# Changing a minibinder against an aminoglycoside phosphotransferase domain protein

The target is an aminoglycoside phosphotransferase domain-containing protein from unclassified Caudoviricetes.

Target sequence: MNLLNKALVKMFMLAGCRSRICGRDRQVFILKKCVVKIPVMSNGWFEFVRGYYSNLKEMDSIRGYEGNFPEHLPEILGSYLFGLVVVYKKYREIMDGKDDNETGDFAEYTRFLGKLDDIRRNEKNSEKYIWTQDTKIFNFGWDKYGRVVVIDLGTPY

Starting binder: SIIISELVEAFLDALGHQFSGGDYDDDDDESEDDRRRIRRNARRVLRKMLKDDDAIVRAVATEALRRLQ

This is the structural model for those sequences.
Amino acid sequence: MNLLNKALVKMFMLAGCRSRICGRDRQVFILKKCVVKIPVMSNGWFEFVRGYYSNLKEMDSIRGYEGNFPEHLPEILGSYLFGLVVVYKKYREIMDGKDDNETGDFAEYTRFLGKLDDIRRNEKNSEKYIWTQDTKIFNFGWDKYGRVVVIDLGTPY
Amino acid sequence: SIIISELVEAFLDALGHQFSGGDYDDDDDESEDDRRRIRRNARRVLRKMLKDDDAIVRAVATEALRRLQ
């Protein structure tokens, strides 16, 4: 586990990526046009298993989606090492990644909430898809058409 | 060994998406130039990894570079 983590981290950091921990269980490498998600491996076995399960569950949720609005799901570009490493299309961060309390861009935040509310009201199985109930801006992004895309579908329990 | 093959594929895939699909969707010749650029960037990173203090990072870089030849 540490061997794979050291190599992956070094490889992407030397490529000039930013890196951040998303949630408690995954590390995300941010490239120009994509993001790479791997389990956090430095916090012990349970956090690793949780992060790996999060990768698998997220892909299953995207691939098995049967709701009304598939355009709001992120594009999986590739999956490697049995889902340990997943590559997603990069979407533009809501409010450029700033907290709604810090930015003051209330118009963009209101537009985001309005679009989520529209999805929630019109999704035939909204309670089945937990991300439709989420309002945290860092779990979403904008596509090139101004549509909301969920970029973190939720942590498995 | 299969682990290193998967690592190299993941790395090349991620680097490949650094170039916008919209800018390159229309021309296969640009795809060839993009492929060369991707591999050049990948080798540059891997050559830096050959200088890492960790022997395992160096070993991974050595094997990954061989696979890019």

All structures and outcomes here are computer predictions, with no experiments to confirm them.

## The face of helix 1

Problem: Ala10, in the binder's first helix, rests against target Tyr80. What does Ala10Glu do?

Solution: The mutant is less likely to bind, by the model, and has no reliable docked position. A long, charged side chain probably fits poorly against this aromatic surface. The starting binder remains the parent sequence, the best so far, on which each mutant is built and against which it is judged.

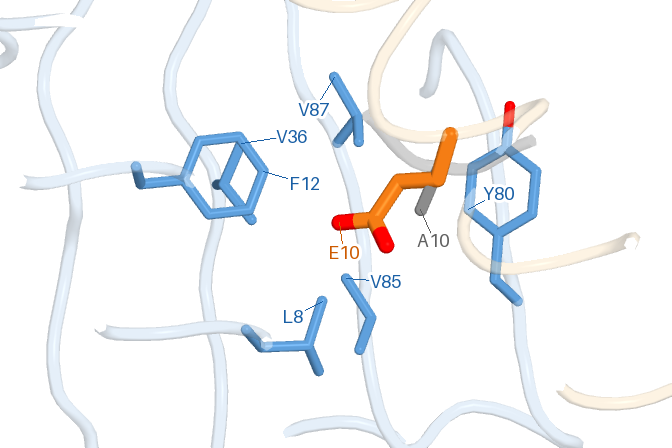
Ala10Glu near target Phe12, Tyr80 and Val87, with the old side chain gray, the new one orange and target residues blue. Each close-up shows one of several predicted models, with close polar atoms joined by dashes; a bond that most other predictions lack is treated as absent in the text.

Problem: Binder Glu6 touches target Leu81 and hydrogen-bonds to its backbone, while Ile56 in helix 3 meets target Leu3. How do Glu6Gln and Ile56Thr fare together?

Solution: Predicted binding is stronger, and both changes enter the parent sequence. Gln6 keeps the old contacts and adds target Tyr80, while Thr56 still meets Leu3. A neutral amide may suit this hydrophobic patch better than an acid, but either change could be responsible.

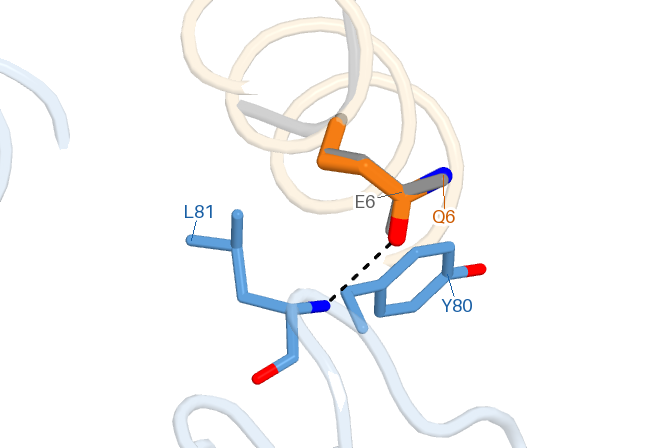
Glu6Gln beside target Tyr80 and Leu81.

Problem: Binder Asp13 touches and hydrogen-bonds to target Tyr80. Binder Gln18 lies against target Leu31 and Lys32, bonding to the latter's backbone. What follows from Asp13Ile with Gln18Lys?

Solution: Predicted binding is about the same, so neither is kept. Ile13 only grazes Tyr80, and Lys18 brushes target residues 15–17, Leu31 and Lys32. The contacts do not explain why losing the hydrogen bonds is tolerated.

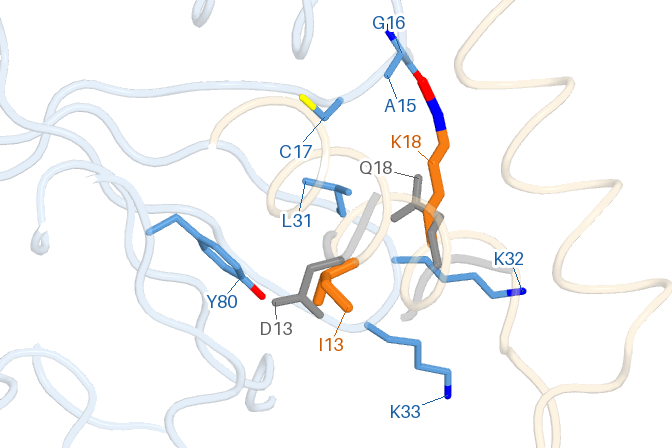
Gln18Lys and Asp13Ile with target Ala15, Leu31, Lys32 and Tyr80.

Problem: Binder Ile3 contacts target Leu4 and Leu81, and the backbone of loop residue Gly22 hydrogen-bonds to target Lys33. What about Ile3Met with Gly22Trp?

Solution: The model sees little difference, and the parent sequence stands. Met3 covers the same leucines, as another greasy side chain might, while Trp22 finds no lasting partner.

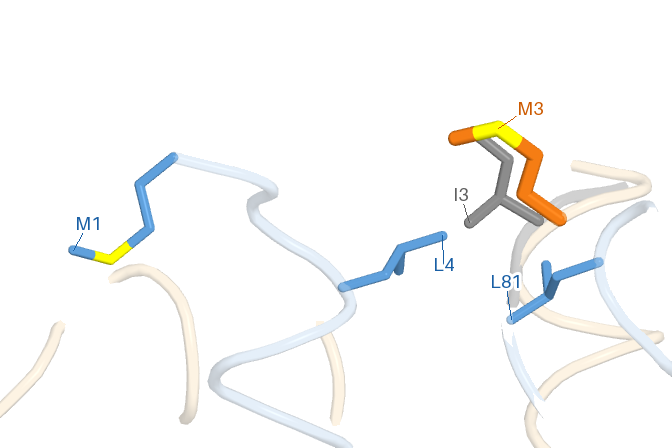
Ile3Met among target Met1, Leu4 and Leu81.

## Helices 1 and 2 against the target's helical surface

Problem: Binder Phe11 sits on target Met11, Phe12 and Ala15, and Val45 in helix 2 on target Met11, Leu14 and Ala15. What is the effect of Phe11Tyr with Val45Asn?

Solution: Predicted binding weakens, with no dependable placement, and the pair is dropped. Both put polar groups on a nonpolar surface, where they would probably shed water without gaining hydrogen bonds.

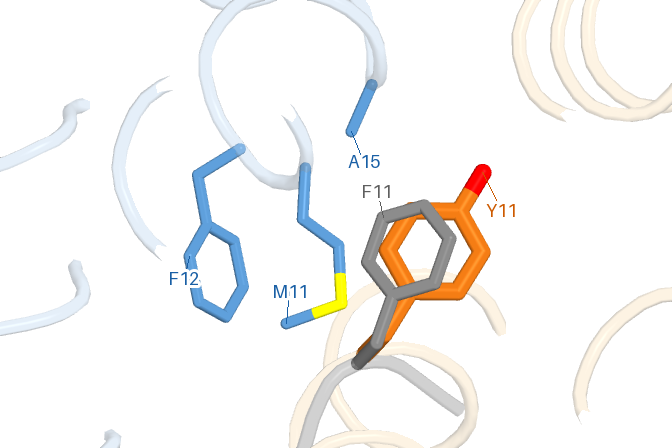
Phe11Tyr against target Met11, Phe12 and Ala15.

Problem: Binder Ile3 covers target Leu4 and Leu81, whereas Leu15 in helix 1 just brushes target Ala15. How does Ile3Lys with Leu15Ile compare?

Solution: By the model, this mutant is less likely to bind, and it is set aside. Its placement is uncertain. Lysine brings charge between leucines, and isoleucine's branching near the backbone may disturb the binder's helix.

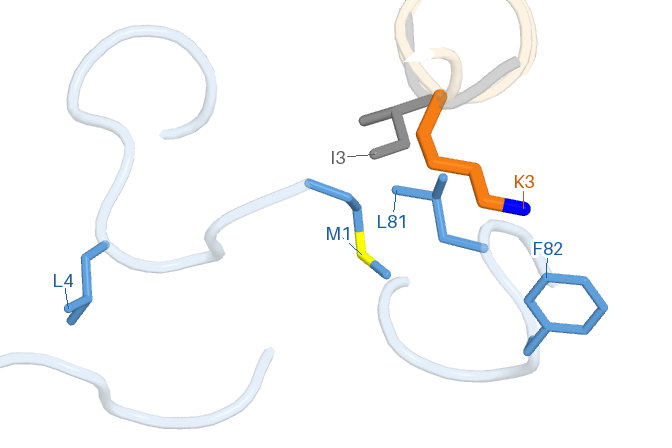
Ile3Lys near target Leu4, Leu81 and Phe82.

Problem: Binder Glu9 leans on target Tyr80, and binder Lys48 on target Leu14. What happens with Glu9Ile and Lys48Ala?

Solution: Predicted binding holds level, and neither change is adopted. Ile9 still meets Tyr80, Ala48 hardly reaches Leu14, and binder Ala14 loses contact with target Phe12. Neither original charge appears essential.

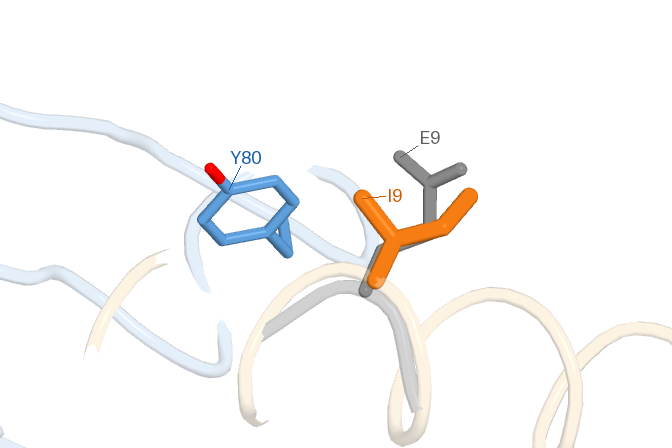
Glu9Ile beside target Tyr80.

## Helix 1 and the target's strands and loops

Problem: Binder Gln6 touches target Tyr80 and Leu81 and bonds to the Leu81 backbone, while binder Leu15 skims target Ala15. What do Gln6Arg and Leu15Val do?

Solution: Predicted binding is much weaker, and the mutant, which does not dock convincingly, is discarded. Arginine may be unable to reproduce the backbone bond, and valine favors helices less than leucine does.

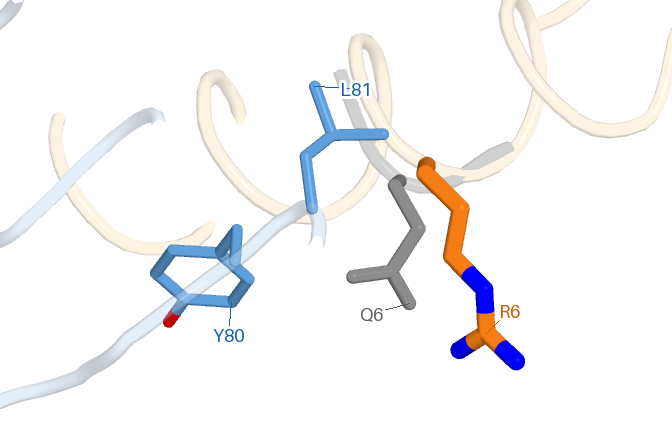
Gln6Arg by target Tyr80 and Leu81.

Problem: Binder His17 lies on target Cys34 and Leu77, and binder Leu15 is at the edge of target Ala15. How does Leu15Phe with His17Asn fare?

Solution: The model finds it far less likely to bind and cannot place it reliably, so the parent sequence stays. Asparagine removes a ring from a hydrophobic contact, while phenylalanine may crowd the binder's own core.

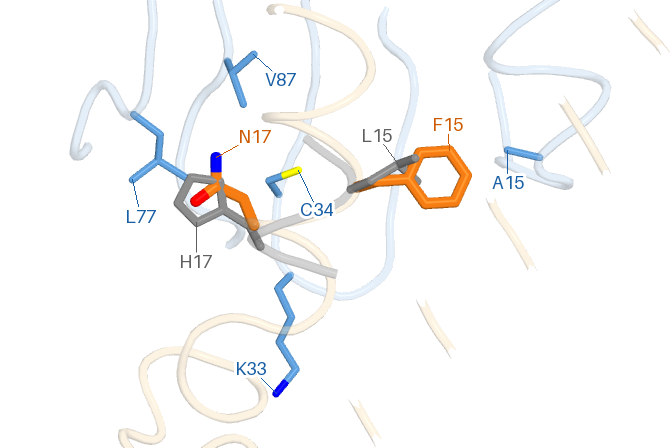
His17Asn and Leu15Phe with target Ala15, Lys33, Cys34 and Leu77.

Problem: Binder Ala14 touches target Phe12. Asp25, in a binder loop, forms a salt bridge with target Lys89 but lies near the like-charged target Glu75. What comes of Ala14Arg with Asp25Glu?

Solution: Predicted binding falls sharply, no clear arrangement emerges, and neither is retained. Forcing arginine into an alanine-sized space is the likelier cause, since Glu25 preserves the charge, but the two are not tested apart.

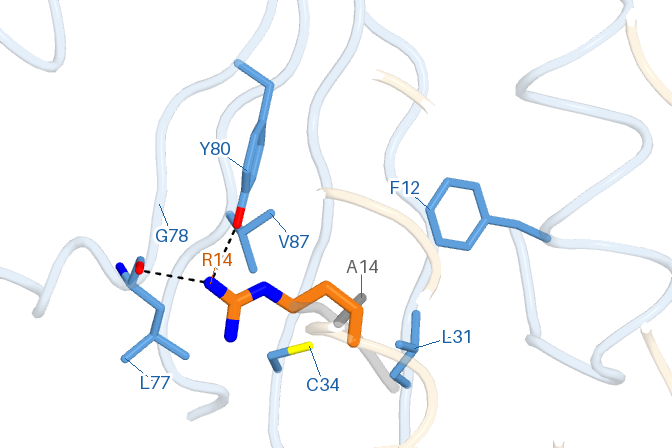
Ala14Arg amid target Phe12, Leu31, Cys34 and Leu77.

Problem: Binder Ile3 meets target Leu4 and Leu81, and binder Leu7 meets target Leu8. What is the result of Ile3Arg with Leu7Gln?

Solution: This mutant is much less likely to bind, by the model, and is rejected. It has no trustworthy docked structure, plausibly because both changes replace hydrophobic contacts with water-loving side chains.

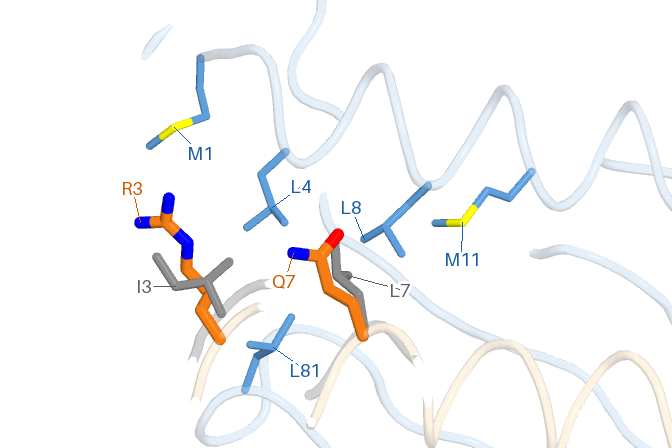
Leu7Gln and Ile3Arg facing target Leu4, Leu8, Met11 and Leu81.

Problem: Binder Gln6 contacts target Tyr80 and Leu81, including the Leu81 backbone, and binder Ala14 contacts target Phe12. What about Gln6Tyr with Ala14Gly?

Solution: Predicted binding is weaker and the placement doubtful, so the pair goes no further. Tyrosine may lose the backbone bond, while glycine removes a methyl contact and tends to loosen helices.

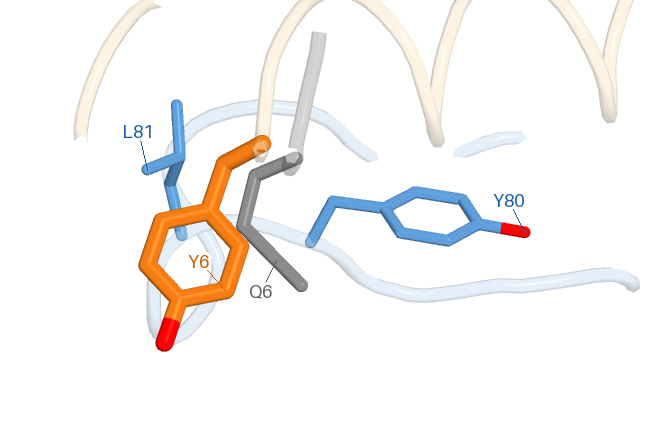
Gln6Tyr next to target Tyr80 and Leu81.

Problem: Binder Gln18 touches target Leu31 and Lys32 and bonds to the Lys32 backbone. What does Gln18Phe do alone?

Solution: It makes binding less likely, by the model, and is not kept. Phe18 touches both residues but cannot make the hydrogen bond. The mutant carrying Lys18 tolerates that loss, so the ring's bulk or lack of polarity may also matter.

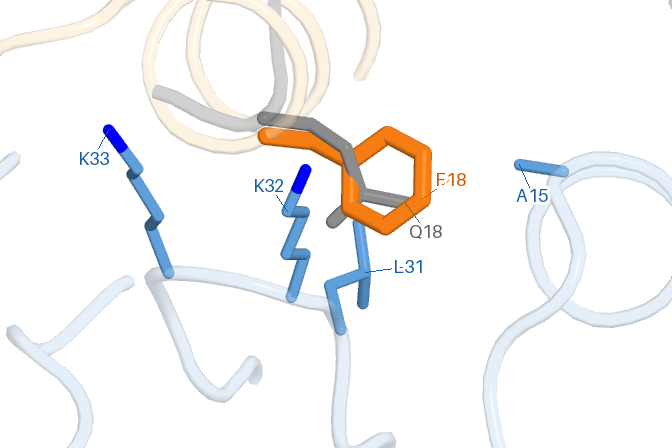
Gln18Phe near target Ala15, Leu31, Lys32 and Lys33.

Problem: Binder Asp13 rests on target Tyr80 and hydrogen-bonds to it. What does Asp13Phe do alone?

Solution: Predicted binding strengthens, and Phe13 joins the parent sequence. The ring contacts target Leu77, Tyr80 and Val87, and binder His17 gains a backbone-to-backbone hydrogen bond with target Lys33. Phenylalanine apparently fills a hydrophobic patch that aspartate and the earlier isoleucine leave largely uncovered.

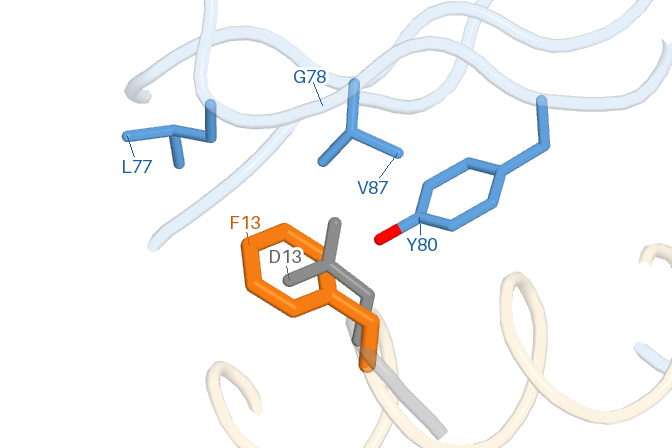
Asp13Phe with target Leu77, Gly78, Tyr80 and Val87.

Problem: Binder Gln6 now touches target Leu81 and bonds to its backbone. How does Gln6His compare?

Solution: Weaker binding is predicted, so glutamine stays. His6 touches Leu81 without the hydrogen bond, probably because its ring is less adaptable. Binder Ile3 also loses Leu81 and binder His17 loses target Lys33, despite new contacts from binder Phe13 to target Gly78 and binder Val57 to target Lys10.

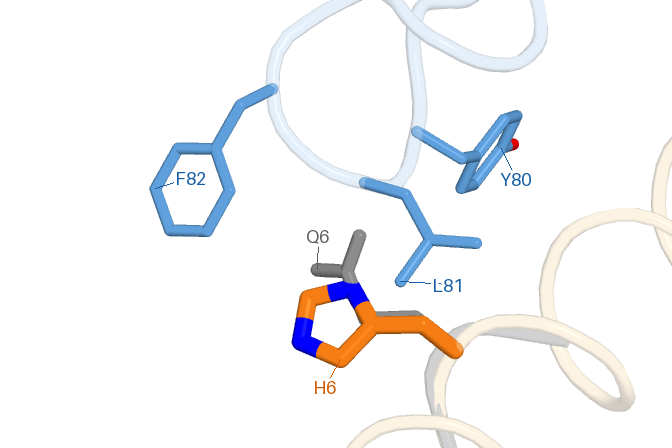
Gln6His beside target Tyr80, Leu81 and Phe82.

## Helix 1 with the binder's later helices and loop

Problem: Binder Glu9 touches target Tyr80, and binder Lys48 touches target Leu14. What follows from Glu9Asp with Lys48Arg?

Solution: The mutant is about as likely to bind, by the model, and is not carried forward. Both contacts persist, again suggesting tolerant positions.

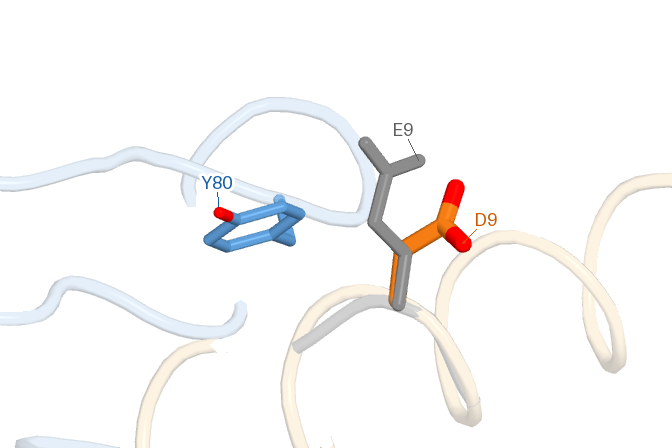
Glu9Asp against target Tyr80.

Problem: Binder Gln18 meets target Leu31 and bonds to the backbone of target Lys32. Asp54, in the loop before helix 3, forms a salt bridge with target Lys6. What do Gln18Ile and Asp54Glu do?

Solution: Predicted binding is far weaker, with no credible docking, and both are abandoned. Isoleucine, like phenylalanine, may suit position 18 poorly, though the longer Glu54 could also disturb its loop.

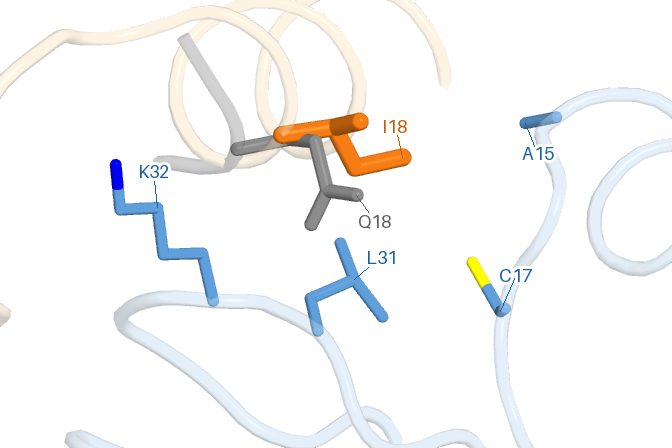
Gln18Ile near target Ala15, Cys17, Leu31 and Lys32.

Problem: Binder His17 contacts target Lys33, Cys34 and Leu77, with a backbone bond to Lys33. Binder loop residue Asp52 forms a salt bridge with target Lys10. How does His17Tyr with Asp52Gln fare?

Solution: By the model, it is far more likely to bind, and it becomes the parent sequence. Tyr17 keeps histidine's contacts, while Gln52 trades the salt bridge for packing against target Lys10 and Leu14. Binder Leu7 shifts from target Met11 to target Leu4 and Leu81, and binder Gln18 gains a bond to the target Ala15 backbone. Binder Val45 and Lys48 lose Met11 and Leu14, respectively. The larger ring, the neutral amide or both may seat the binder better.

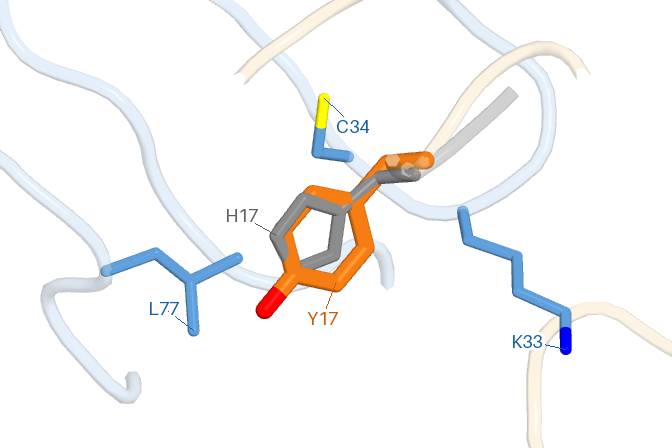
His17Tyr against target Lys33, Cys34 and Leu77.

Problem: Binder Phe13 covers target Leu77, Tyr80 and Val87, and Val60 in helix 3 touches target Met11. What happens with Phe13Leu and Val60Thr?

Solution: Predicted binding drops steeply, the placement becomes unreliable, and the parent sequence is retained. Leucine may underfill the ring's site, and threonine brings a hydroxyl against methionine.

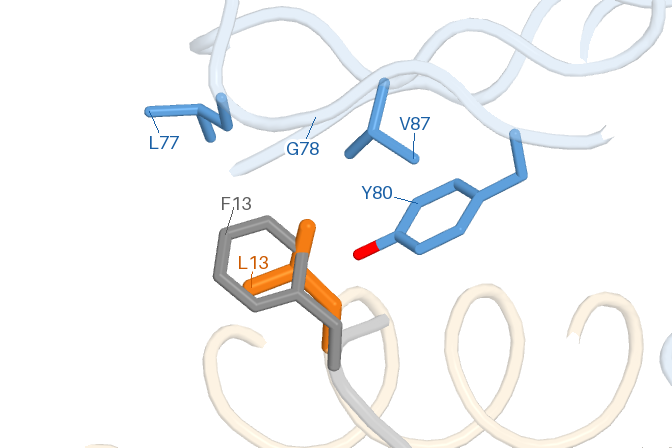
Phe13Leu with target Leu77, Gly78, Tyr80 and Val87.

## What the target wants

The best design carries Glu6Gln, Asp13Phe, His17Tyr, Asp52Gln and Ile56Thr. Its predicted binding is much stronger than the starting binder's, and its interface is modelled with confidence.

Final binder: SIIISQLVEAFLFALGYQFSGGDYDDDDDESEDDRRRIRRNARRVLRKMLKQDDATVRAVATEALRRLQ

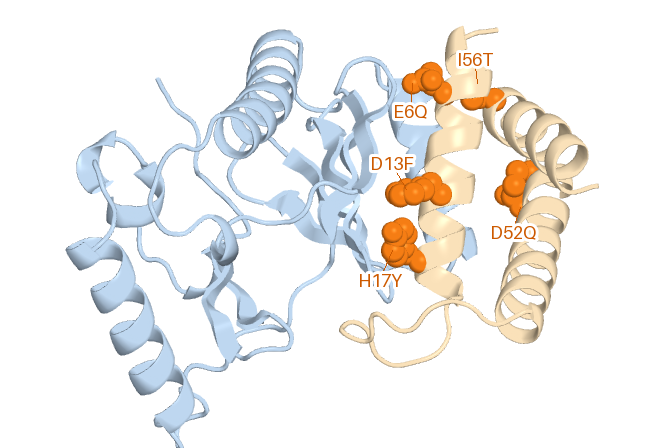
The final complex, with the target pale blue, the binder pale orange and side chains that differ from the start as orange spheres.

The predictions favor a largely hydrophobic interface carried by binder helix 1. Phe13, over target Leu77, Tyr80 and Val87, is the only gain traced to a single change. Tyr17 places another ring on target Lys33, Cys34 and Leu77, but shares its credit with Gln52. Binder positions 3, 7, 11, 45 and 60 appear to need nonpolar side chains for the target's leucines, Met11 and Phe12, although that evidence comes from paired changes. Small alanines suit binder positions 10 and 14.

Glutamines at binder positions 6 and 18 are favored for reaching the target's backbone, while positions 9 and 48 tolerate variety. The predictions argue against charge at binder positions 3, 10 and 14, rings at 6 and 18, and polar groups on the hydrophobic face. Binder Leu15 is also worth keeping, since every mutant that replaces it has weaker predicted binding, though always alongside another change.